The starting design is a nanobody that sits against the helix carrying D-to-A contacts of its target, an oxidoreductase molybdopterin-binding domain-containing protein from Mycobacteriaceae; that is, its loops gather around an aspartate and two alanines on one helix. All structures and binding effects described here are computed, and none is measured.

Target sequence: MRYSAAHASAVLLFSVGLAAGGGCAGHHNDYLVVRQDSRTLTSFTLRQLQDLPQVEIVTPQSRGAVRQKGPTVHSILDAAGAIDVRSVRIEGRDPAQTFVAAELTDELILNVTKRKTLKLVGTKLDVGRWVRDVTSLVVNP

Starting design: QGQLVESGGGLVQPGGSLRLSCADAGDLFRFSLLAWYRQAPGKERELVARINAMGFTEYADFVKGRFTISRDNAKSTLYLQMNSLKPEDTAMYYCARRSFDRSRGEYVEYWGQGTRVTVSA

In silico complex, binder last:
Amino acid sequence: MRYSAAHASAVLLFSVGLAAGGGCAGHHNDYLVVRQDSRTLTSFTLRQLQDLPQVEIVTPQSRGAVRQKGPTVHSILDAAGAIDVRSVRIEGRDPAQTFVAAELTDELILNVTKRKTLKLVGTKLDVGRWVRDVTSLVVNP
Amino acid sequence: QGQLVESGGGLVQPGGSLRLSCADAGDLFRFSLLAWYRQAPGKERELVARINAMGFTEYADFVKGRFTISRDNAKSTLYLQMNSLKPEDTAMYYCARRSFDRSRGEYVEYWGQGTRVTVSA
């Protein structure tokens, strides 16, 4: 989304109708976009996600790594400045999954994989609700 | 969870300036959405400005470029630089931190006790 920003220090160049300057152009180093009210609140690079508090969880239901690490979904939303969070839709390669605020526990995280992708996982989360290659969070969809 | 403490309020003439500070002893300061609110006598509390953990800011329309919100994560301190003050800016000013409350499963705003700003001739 584009603001008339008398004091804004950042102008985001993007796409889906919201870009600063050339909206369709450019490469982003963004790994994750957070949206609310049909606009982008913020985006995160990999380094920014790794600077958030990191949580390690144990996922015995995993067919791969049993221990997985990353920031919690709620810490990402905190950093993005999401407001009045009732639910969040997490979008990636697998079918999108929606969680209510009560489900945003310390054990629901975006794992940064060895391939530098984001994976939604949780200690008690059924594997069918995991999402690989997460690219966006949509608050109150 | 920390405790939010505002300072820097006072009496100032119209056109003057003040810088408000908000110290937060909690470890979540640098990861949280921070805001300044104000409440004039007999009126509802209203947002003045907010700044997210990535540094993006948003201002109420009445600010009209006169105020600047900023944060210093190394000092765990939020600021509001207030210039060109007007009598209608007279209010109690509160800083707030919005964070996820794990025990309630929801986002909660934590508030300071406020600092008074009076703008009068």

Residues are numbered sequentially along each chain, without an antibody numbering scheme. In CDR1, binder F31 rests on target L52 and P53. In CDR2, binder N52 and A53 hydrogen-bond to the backbone of target A80 and A79, while M54 and F56 cover the target strand around T42. In CDR3, binder F100 and Y107 meet target H74 and D78. Salt bridges join binder E58 to target R39 and binder R102 to target D106.

## Mutant 1: F100Y

Binder F100 lies against target H74 and L104, with a backbone hydrogen bond to D78. Adding a hydroxyl to its ring is predicted to strengthen binding, and F100Y becomes the working design.

Tyrosine keeps the packing and hydrogen-bonds to the backbone of target A101 and L104. These bonds may outweigh the loss of the D78 bond in this model and a close approach of two positive charges, binder R50 and target R39.

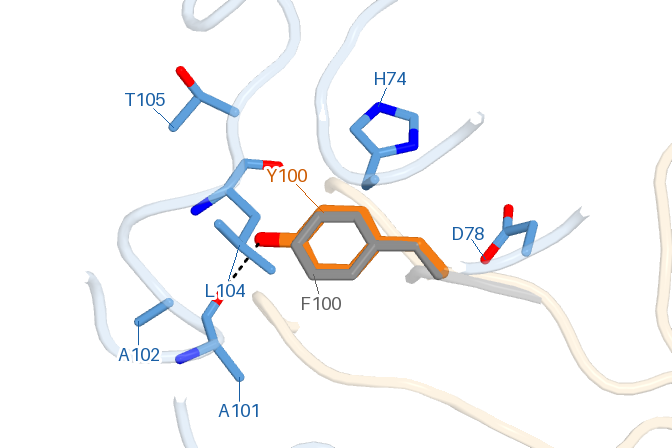
F100Y is shown with the old side chain in gray, the new one in orange, and target residues including H74, A101 and L104 in blue. The close-ups each come from a single predicted structure, whose polar contacts are dashed; the description keeps to bonds found in a majority of the models.

## Mutant 2: Y107S

Binder Y107 hydrogen-bonds to target D78 and the backbone of H74, and leans on D78 and V85. The serine mutant ranks higher and is carried forward.

S107 retains a hydrogen bond to D78. The binder shifts, losing the backbone bond from its F31 to target A79 and both new bonds from Y100. A small hydroxyl side chain may allow a better overall fit, but the contacts alone do not explain the gain.

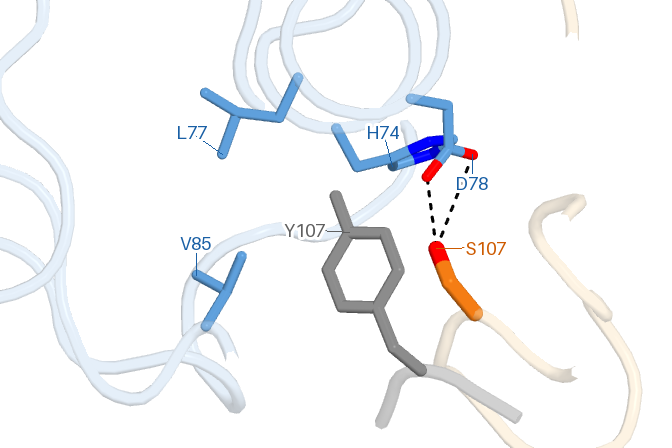
Y107S is shown beside target H74, L77, D78 and V85.

## Mutant 3: F31W

Binder F31 covers target L52 and P53, a nonpolar patch on a loop. With tryptophan here, the modelled interaction gets weaker, so F31 stays.

The larger ring keeps both contacts and reaches target D51, but the binder moves. Accommodating the bulk probably costs more than the added contact returns.

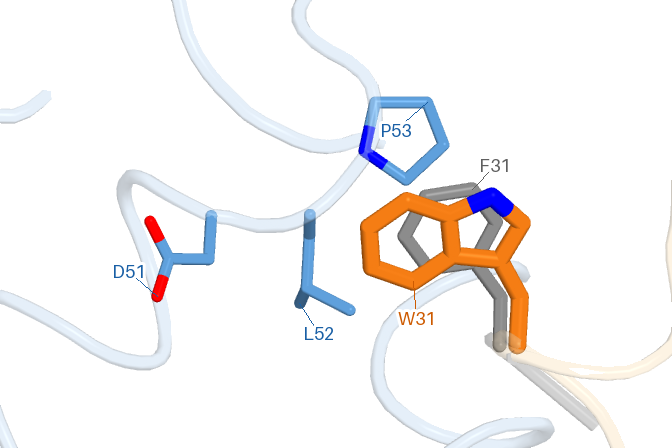
F31W is shown with target D51, L52 and P53.

## Mutant 4: F31T

The same binder ring on target L52 and P53 now gives way to threonine. This mutant ranks far lower and is set aside.

T31 still touches both residues, in a shifted pose. A short, partly polar side chain probably buries this patch less well than phenylalanine, even with the same partners.

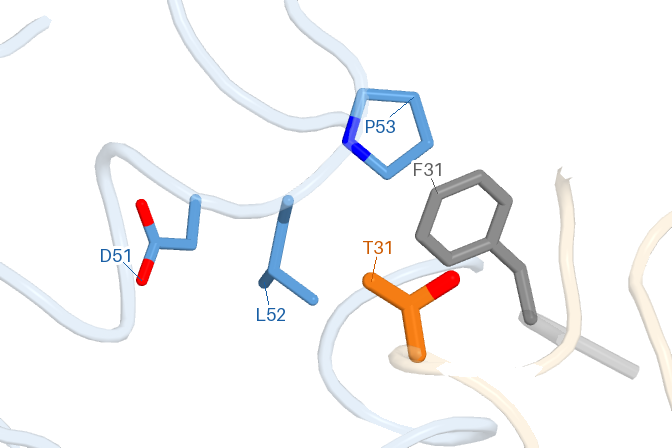
F31T is shown next to target D51, L52 and P53.

## Mutant 5: S107H

Histidine replaces binder S107, which hydrogen-bonds to target D78. The modelled interface deteriorates sharply, and serine is retained.

The mutant cannot be placed reliably on the target. Histidine can donate a hydrogen bond, but its ring may not present the donor where D78 can accept it.

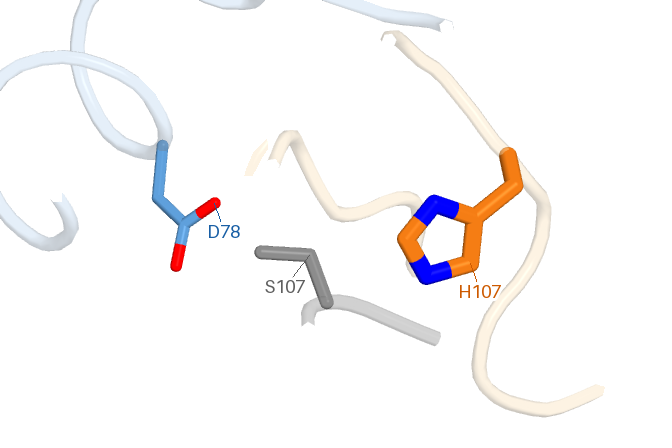
S107H is laid onto the earlier design's pose beside target D78.

## Mutant 6: S107I

Isoleucine exchanges the binder hydroxyl facing target D78 for a branched hydrocarbon. The mutation is predicted to weaken binding greatly and is dropped.

No dependable pose emerges. Serine and tyrosine differ widely in size yet both bond to D78, which suggests that a well-placed hydroxyl matters here.

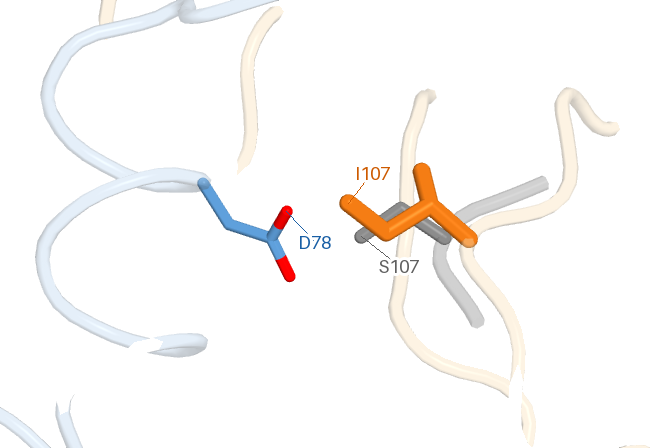
S107I is overlaid on the earlier design's pose with target D78.

## Mutant 7: R50Y

Binder R50, changed here to tyrosine, only grazes target I83 in the working design. The mutant ranks much lower, so arginine remains.

Its placement is uncertain, and so slight a contact does not explain the loss. R50 might help organize the neighbouring binder side chains.

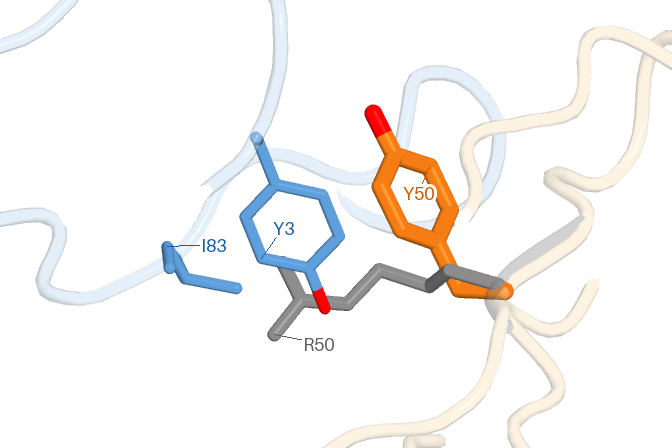
R50Y is laid onto the earlier design's pose near target Y3 and I83.

## Mutant 8: M54T

Binder M54 rests against target F44 and Q48. With threonine in its place, the modelled interaction gets much weaker, and the working design is unchanged.

The model settles on no reliable arrangement. Threonine branches next to the backbone and may fit this part of CDR2 less well than flexible methionine.

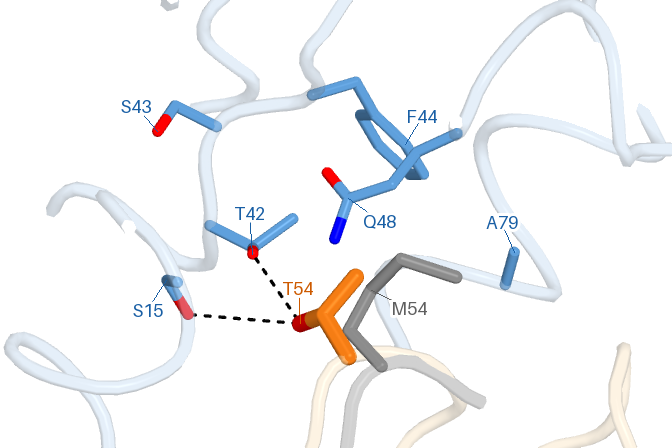
M54T is shown among target T42, S43, F44 and Q48.

## Mutant 9: N52T

Binder N52 touches target A80 and hydrogen-bonds to its backbone. Threonine is predicted to weaken binding severely and is not adopted.

The new contacts cannot be assigned with confidence. A backbone partner has little freedom to move, and threonine probably lacks the reach and geometry of the asparagine amide.

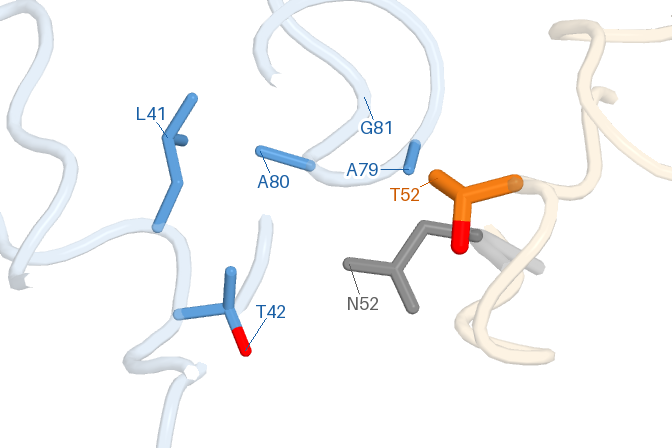
N52T is shown near target A79, A80 and G81.

## Mutant 10: F56I

Binder F56 lies on T42 in the target strand. With isoleucine here, the modelled interface improves greatly, and F56I joins the working design.

The binder repositions, and I56 contacts target F14. That hydrophobic pairing may help, or removing the bulky ring may simply let CDR2 settle better against the strand.

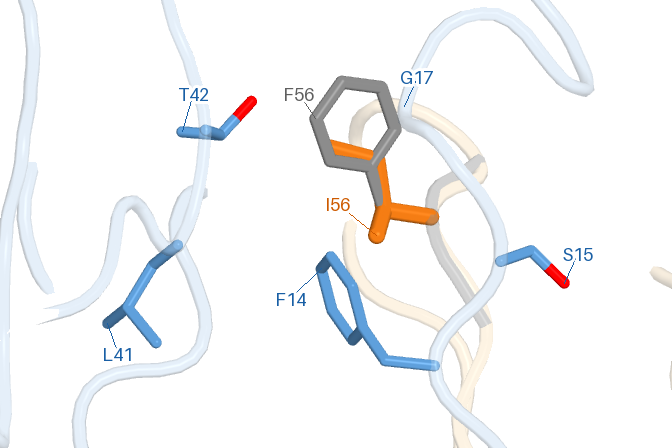
F56I is shown near target F14, L41 and T42, with the old binder laid onto the new pose.

## Mutant 11: F31V

Valine replaces the binder phenylalanine that covers target L52 and P53. The mutant ranks far lower, and F31 is kept.

Its pose is unresolved. Taken with threonine and tryptophan, this suggests that the patch favors a flat ring of moderate size, and that nonpolar character alone is insufficient.

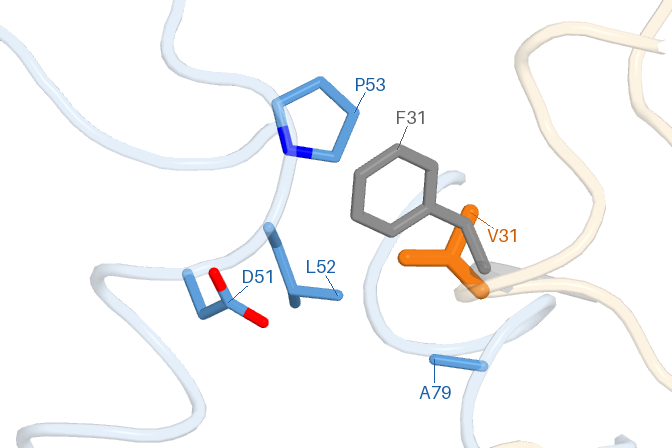
F31V is overlaid on the earlier design's pose with target D51, L52, P53 and A79.

## Mutant 12: R102N

Binder R102 forms a salt bridge with target D106. With asparagine instead, the modelled interaction gets far weaker, so arginine stays.

No trustworthy pose is found. The short, neutral amide cannot replace arginine's charge or reach, making loss of the salt bridge a likely cause.

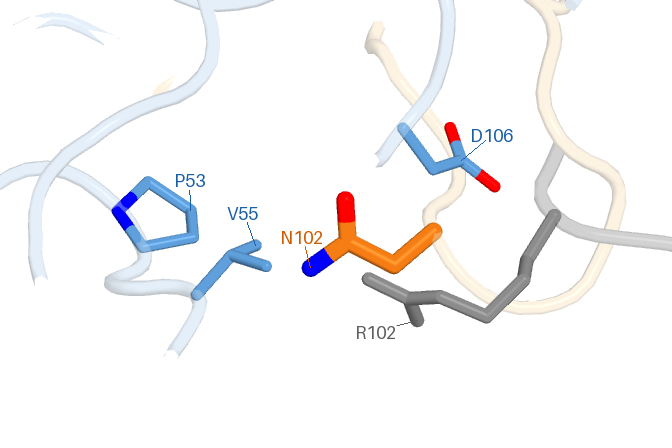
R102N is shown with target P53, V55 and D106.

## Mutant 13: I56T

Binder I56, in contact with target F14, becomes threonine. Predicted binding is about the same, and the working design keeps isoleucine.

After a shift in pose, T56 only brushes target L41 and T42. The F14 contact therefore seems dispensable, and the gain from F56I probably owes more to replacing the ring with a smaller branched residue.

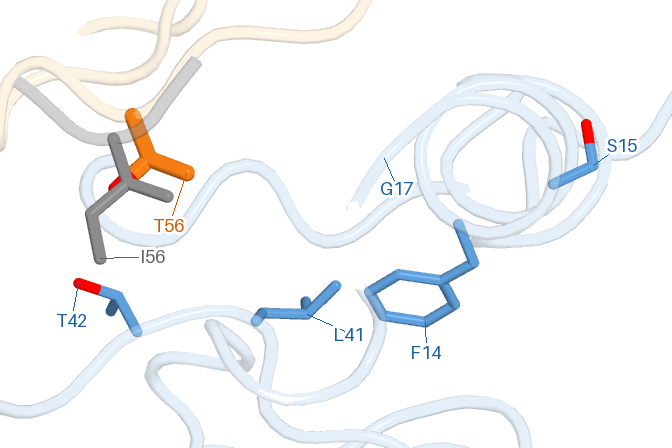
I56T is shown near target F14, L41 and T42.

## Mutant 14: M54N

Binder M54 now lies across target T42, F44 and Q48. The asparagine mutant ranks about level with the working design and is not carried forward.

The binder shifts, and N54 hydrogen-bonds to target T42 and the backbone of S43, which may compensate for the lost packing. Polarity alone is thus unlikely to explain M54T, although that mutant also differs in still having F56.

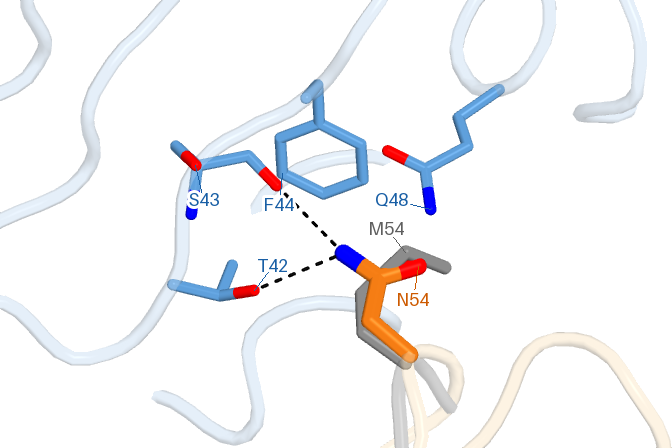
M54N is shown beside target T42, S43, F44 and Q48.

## Mutant 15: M54L/E109W

Leucine replaces binder M54, which contacts target T42, F44 and Q48, and tryptophan replaces binder E109, which just reaches target Y3. Together they are predicted to strengthen binding, and both are kept.

In the adjusted pose, L54 has the same partners as methionine, while W109 lightly meets target I83. Leucine may fill its site with less loss of flexibility, but neither mutation is tested alone, so the credit cannot be divided.

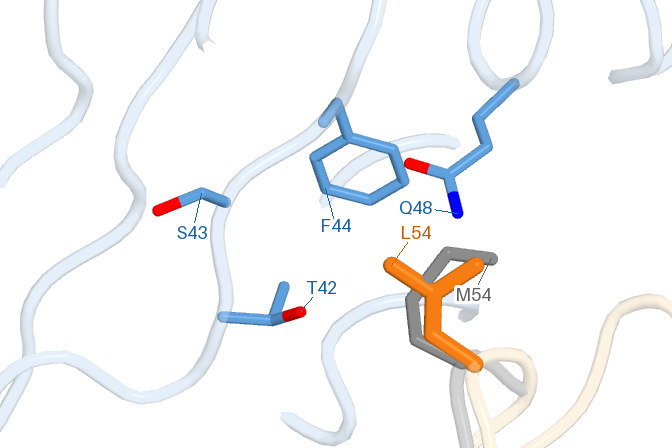
M54L is shown with target T42, S43, F44 and Q48.

## The final design and the target's preferences

The highest-ranked design carries M54L/F56I/F100Y/Y107S/E109W. It ranks far above the start, and its interface is predicted with confidence.

Final design: QGQLVESGGGLVQPGGSLRLSCADAGDLFRFSLLAWYRQAPGKERELVARINALGITEYADFVKGRFTISRDNAKSTLYLQMNSLKPEDTAMYYCARRSYDRSRGESVWYWGQGTRVTVSA

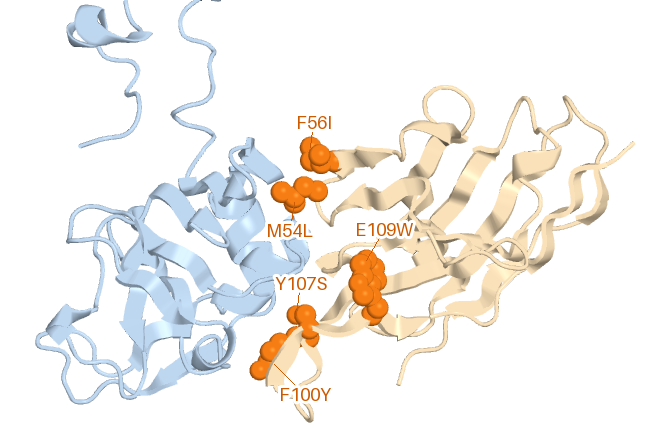
The whole final complex is shown with the target in pale blue, the binder in pale orange and the side chains that differ from the start as orange spheres.

The predictions favor a binder that holds the target helix through hydrogen bonds: N52 to the A80 backbone, the A53 backbone to A79, and both S107 and the Y100 backbone to D78. Around this center, binder F31 covers target L52 and P53, Y100 lies on H74, and R102 pairs with D106. Binder L33, E58 and R98 contact target G81, R39 and I83, respectively, but their importance is untested.

Along the target strand, the predictions allow more choice. Binder position 54 accepts methionine or leucine for packing, or asparagine for hydrogen bonding, and position 56 favors isoleucine or threonine over phenylalanine. They argue against shrinking or enlarging F31, threonine at 52 or (at least alongside F56) at 54, tyrosine at 50, asparagine at 102, and histidine or isoleucine in place of the hydroxyl at 107.